Target: dynein light chain from Eucestoda.

Target sequence: MSSHQHNRCHGKKGSNDPCDVRAKFVSKDLHEKNETLFLEVVQTACQLYDDLVDLSTAIKQTMDEKYGPTWHVVVGPNFASHIMHEKNAFAHIKCNNLSFLIYKYG

Starting binder sequence: SKNDIALAPDGLTLLPPTEVKVNDFTFKVFVAYSPIKDPAKTKEHSTVPVDDATDAEKKEAIKVMKEASAKRLKELGNDPNIGVHVILALLN

All structures and binding changes here were computed by a predictive model, not measured.

## Variant 1: D52N

On a quick pass, D52N seemed neutral for predicted binding. The binder's loop residue Asp52 had only grazed target Asn78, and Asn52 made no steady contact, so the charge appeared to contribute little. The starting design remained the parent.

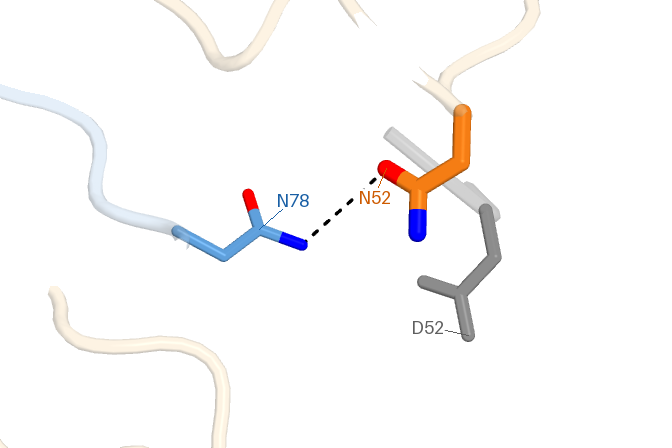
D52N near target Asn78, with the old side chain in gray, the new one in orange and the target in blue. These views use one predicted model apiece and draw its polar contacts as dashes; a bond that most other predictions lack is treated as absent in the text.

## Variant 2: H45Y+T47S+M65Y

Predicted affinity following H45Y+T47S+M65Y turned out higher, and this variant became the parent. Binder positions 45 and 47 lay on a strand that paired with target Ser81 and Ile83 through backbone hydrogen bonds. Tyr45 kept the histidine's contact with target Phe90, added packing against Ser27, Ile83 and His92, and hydrogen-bonded to His92.

Binder Ser47 kept both hydrogen bonds to target Ser81 but gave up the threonine's contact with His92. In the binder's helix, Tyr65 touched only target Ala80, where methionine had also reached Ser81 and His82. The larger ring at 45 plausibly helped, but this variant isolated none of the three replacements.

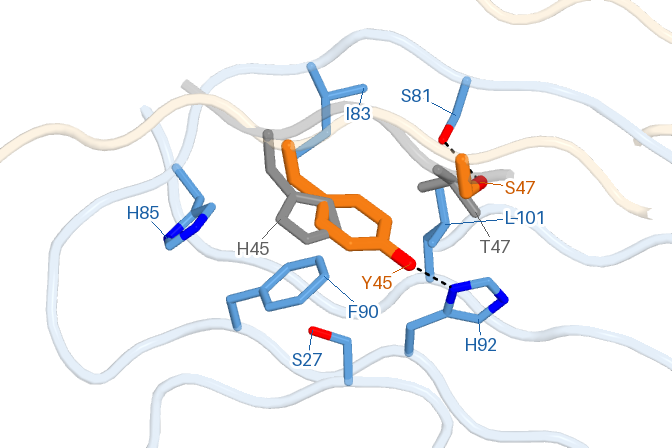
H45Y and T47S with target Ser27, Ser81, Ile83, Phe90 and His92.

## Variant 3: S47T

With S47T in place, the binder was predicted to underperform the parent. Threonine kept the backbone pairing and touched target His92 again, but lost the side-chain hydrogen bond to target Ser81. With binder Tyr45 nearby, the extra methyl may have kept the hydroxyl from lining up. Ser47 stayed.

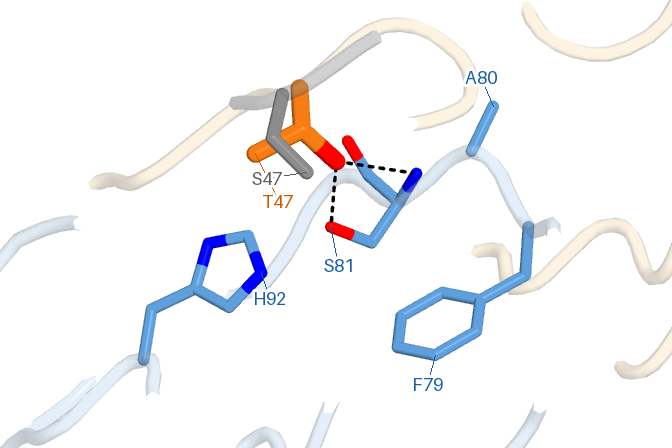
S47T with target Phe79, Ala80, Ser81 and His92.

## Variant 4: E44K+Y45T+S47V

In the model, E44K+Y45T+S47V seemed to hurt binding, and it was set aside. On the binder's strand, Lys44 touched target Met84 where glutamate had touched His82. Binder Thr45 kept target Phe90 and gained a hydrogen bond to His85, but lost the tyrosine's side-chain contacts with Ser27, Ile83 and His92. Binder Val47 traded a hydrogen bond to target Ser81 for packing against Phe90 and His92. Losing the ring at 45 and the hydroxyl at 47 could both have mattered.

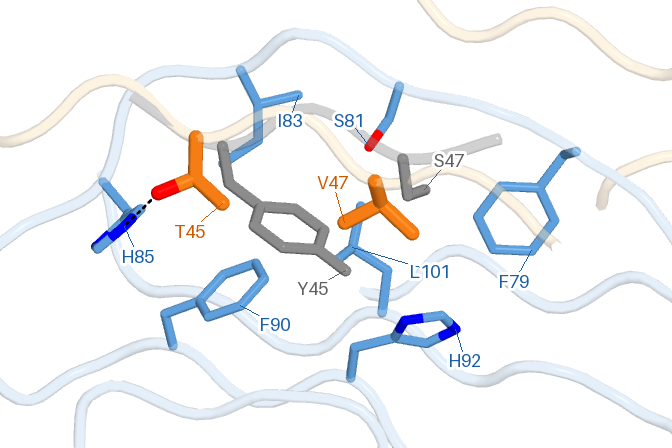
Y45T and S47V with target Ser81, Ile83, His85, Phe90 and His92.

## Variant 5: I87M

Computed affinity following I87M was essentially unchanged. The binder's strand residue Ile87 had rested against target Val74, Phe79 and Ser81. Methionine reached only Val74, which binder Ile5 now touched too. The site appeared to tolerate another hydrophobic shape, and the parent kept isoleucine.

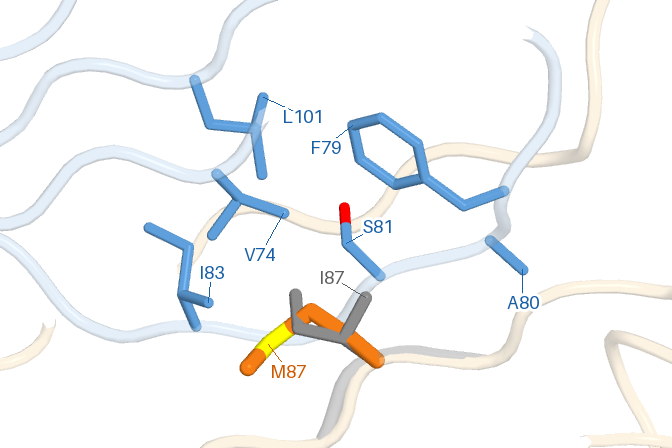
I87M with target Val74, Phe79 and Ser81.

## Variant 6: K43H

With K43H in place, the binder fell short of the parent in predicted binding. Binder Lys43, on the pairing strand, had formed a salt bridge with target Asp29. Histidine preserved the contacts with target His85 and Lys87 but offered Asp29 only a hydrogen bond. A mostly neutral ring was probably a poorer partner for the carboxylate, and Lys43 was retained.

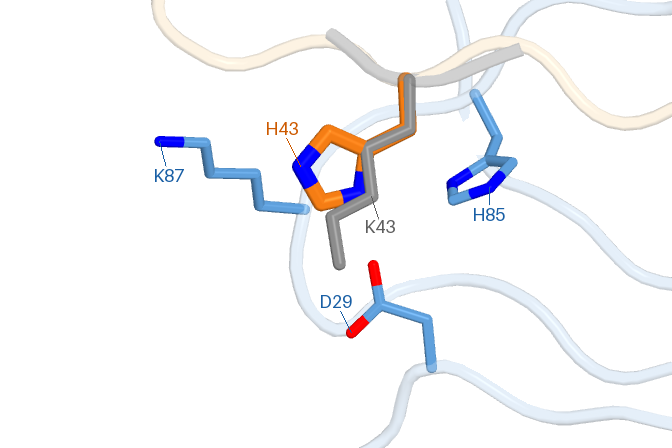
K43H with target Asp29, His85 and Lys87.

## Variant 7: P49V

P49V seemed to hurt predicted binding badly and was dropped. The binder's loop residue Pro49 had lain against target Asn78, Phe79 and Ala80. Valine instead made a backbone hydrogen bond with target Phe79 and touched Ser99. Binder Asp51 lost its salt bridge to target Lys94 and gained a hydrogen bond to Asn78. This suggested that the rigid proline had held the loop in a shape supporting both the packing and the charge pair.

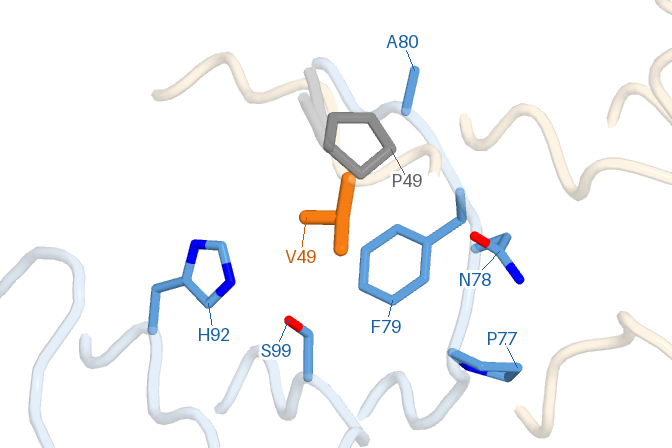
P49V with target Asn78, Phe79, Ala80 and Ser99.

## Variant 8: P9F

Predicted affinity following P9F turned out much higher, making this the new parent. The binder's loop residue Pro9 had made no lasting contact, whereas phenylalanine packed against target His72 and Val74. Binder Ile5 also reached target Val74, and binder Leu12 and Ser34 engaged target Tyr105 as binder Thr42 let go of it. The ring likely covered an underused patch of the target's sheet and helped neighbouring segments settle.

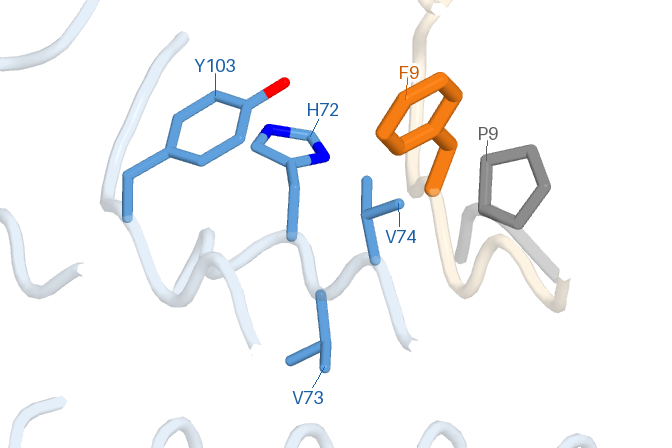
P9F with target His72, Val73, Val74 and Tyr103, the old binder overlaid on the new pose.

## Variant 9: N3M

With N3M in place, the binder roughly matched the parent in the prediction. Methionine at this binder loop position reached target Leu52, where asparagine had had no steady partner. The added hydrophobic contact brought no evident benefit and was not carried forward.

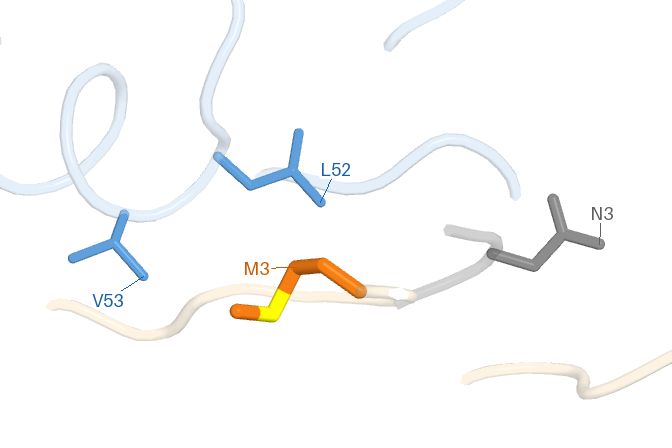
N3M with target Leu52 and Val53, the old binder overlaid on the new pose.

## Variant 10: F9P+Y45T+S47V

On a quick pass, F9P+Y45T+S47V seemed to weaken modelled binding sharply, so the parent stood. Binder Pro9 left target His72 and Val74 without their aromatic partner. Binder Thr45 and Val47 made the same contacts as in variant 4, forfeiting most of the tyrosine's packing and the serine's side-chain hydrogen bond. Binder Asp10 also lost its salt bridge to target Lys60. Weakening two regions at once could explain the size of the drop.

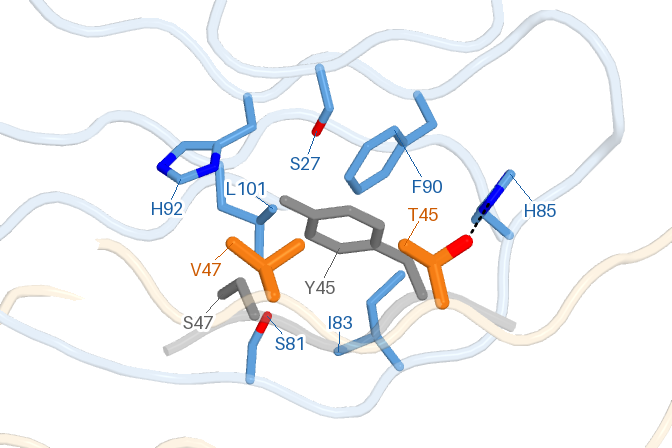
Y45T and S47V with target Ser27, Ser81, Ile83, Phe90 and His92.

## Variant 11: S34G

Computed affinity following S34G came out higher, and the replacement joined the parent. This binder strand position hydrogen-bonded to target Tyr105 through its backbone both before and after. The only new contact was between binder Tyr45 and target Leu101. Glycine may have eased the local backbone geometry, but the contacts did not clearly explain the gain.

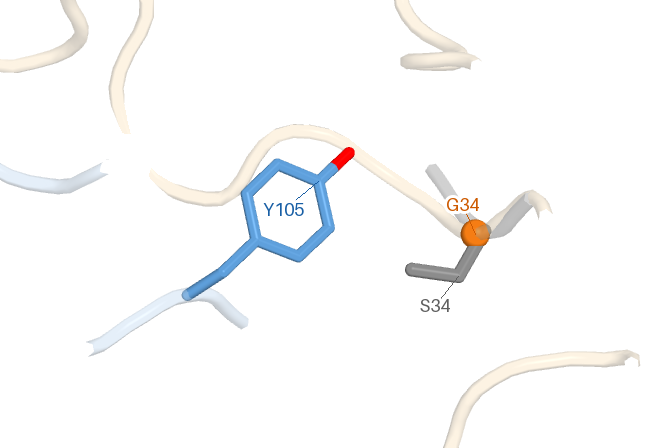
S34G beside target Tyr105.

## Variant 12: S47V

With S47V alone in place, the binder was predicted to trail the parent. Valine kept the backbone pairing with target Ser81 and packed against Phe90 and His92, but had no hydroxyl to offer Ser81. Binder Tyr45 also lost its hold on target Ser27 and His92. Like threonine earlier, this branched side chain seemed to fit poorly beside the tyrosine, and serine was kept.

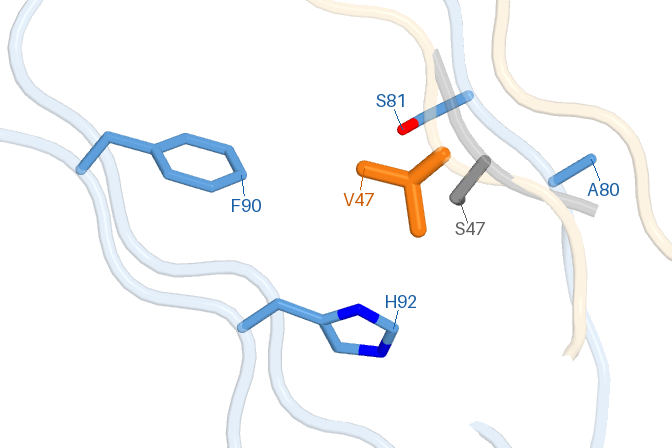
S47V with target Ala80, Ser81, Phe90 and His92.

## Variant 13: P35K+A40P+Y65L

P35K+A40P+Y65L seemed to hurt predicted binding and was not kept. The binder's strand residue Pro35 had made a backbone hydrogen bond to target Tyr105, while lysine only brushed Tyr105 and Gly106. Binder Pro40 preserved its loop's hydrogen bond to target Lys87, and binder Leu65 added target Ala80 to the contacts with Ser81 and His82. The lost bond at 35 was a plausible cause, though it was not isolated.

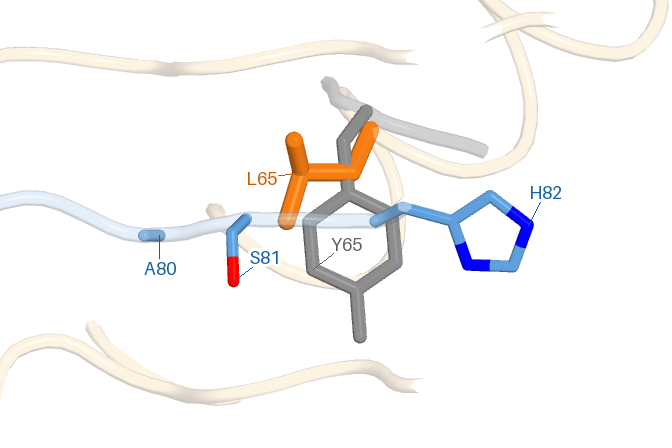
Y65L with target Ala80, Ser81 and His82.

## Variant 14: A8S

Modelled affinity following A8S turned out lower, so alanine stayed. The binder's strand residue Ala8 had paired with target Val73 and tucked against Ser56 and Lys60 on the target's helix. Serine kept these contacts and added hydrogen bonds to target Ser56 and the backbone of Thr57. The contacts alone did not explain the loss; perhaps the new bonds failed to repay the cost of taking a hydroxyl out of water.

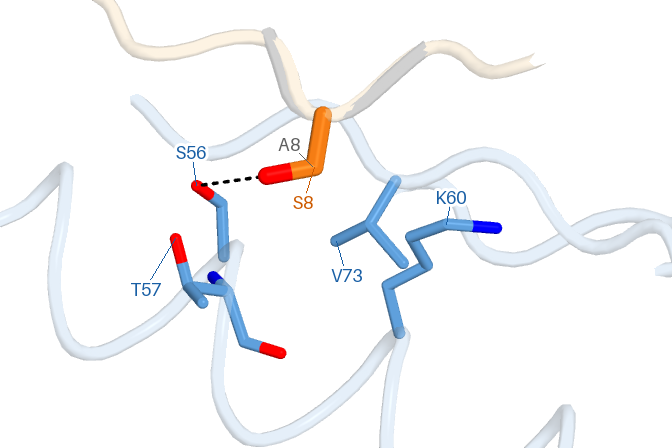
A8S with target Ser56, Thr57, Lys60 and Val73.

## Variant 15: Y65N

With Y65N in place, the binder underperformed the parent in the model. Binder Tyr65 had packed against target Ser81 and His82. Asparagine still touched His82 but met Ser81 through a hydrogen bond to its backbone. A small polar group probably covered this surface less well, and the replacement was dropped.

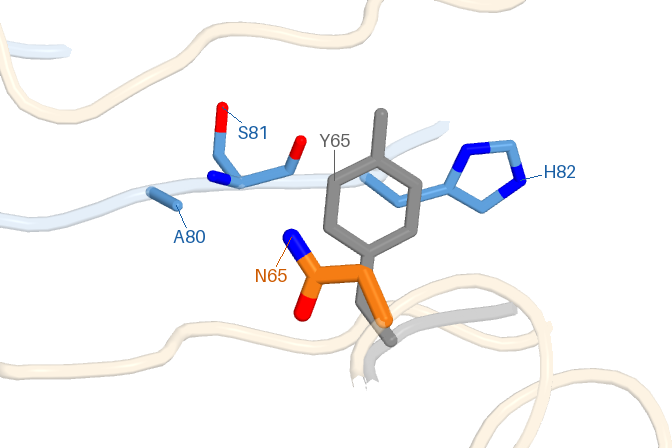
Y65N with target Ala80, Ser81 and His82.

## Variant 16: Y65I

Y65I seemed neutral for predicted binding, and the parent kept tyrosine. Binder Ile65 maintained the packing against target Ser81 and His82 and added Ala80, while a few contacts elsewhere came and went. Taken with Y65N, this suggested that nonpolar bulk mattered more here than an aromatic ring.

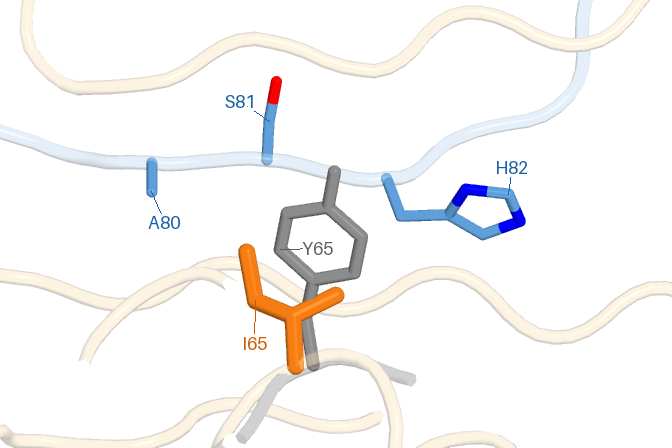
Y65I with target Ala80, Ser81 and His82.

## What the predictions favored

The best design was variant 11, carrying P9F+S34G+H45Y+T47S+M65Y. It was predicted to bind far better than the starting design, with a confidently modelled interface.

Final binder sequence: SKNDIALAFDGLTLLPPTEVKVNDFTFKVFVAYGPIKDPAKTKEYSSVPVDDATDAEKKEAIKVYKEASAKRLKELGNDPNIGVHVILALLN

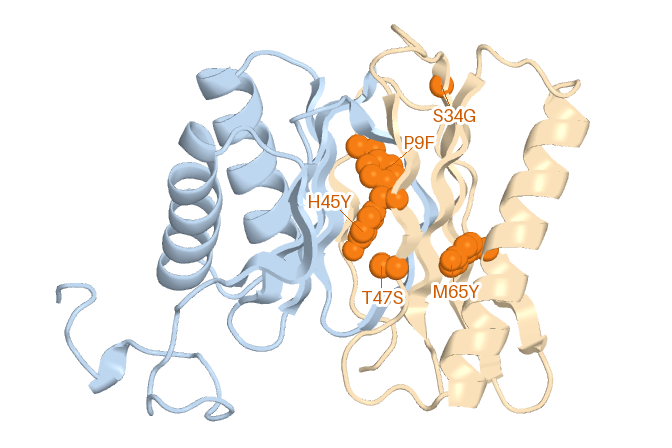
The whole final complex, with the target in pale blue, the binder in pale orange and side chains that differ from the start as orange spheres.

The predictions favored a binder that paired backbone to backbone with the target: binder positions 6 and 8 with target Val75 and Val73, positions 43, 45 and 47 with target His85, Ile83 and Ser81, and positions 86 and 88 with target His82 and Ala80.

On that framework, the clearest gain came from phenylalanine at binder position 9, over target His72 and Val74. Binder Tyr45 against target Phe90 and His92 also appeared favorable, though it was only changed in combination, and its preferred neighbour was a small, unbranched Ser47. The model also favored binder Lys43 opposite target Asp29, proline at 49, alanine at 8, glycine at 34, and a bulky, largely nonpolar residue at 65. Binder positions 3, 52 and 87 tolerated the one replacement tried at each.

The predictions argued against branching at binder position 47, removing the charge at 43 or the proline at 49, and putting small polar residues at 8 or 65, even where they added hydrogen bonds.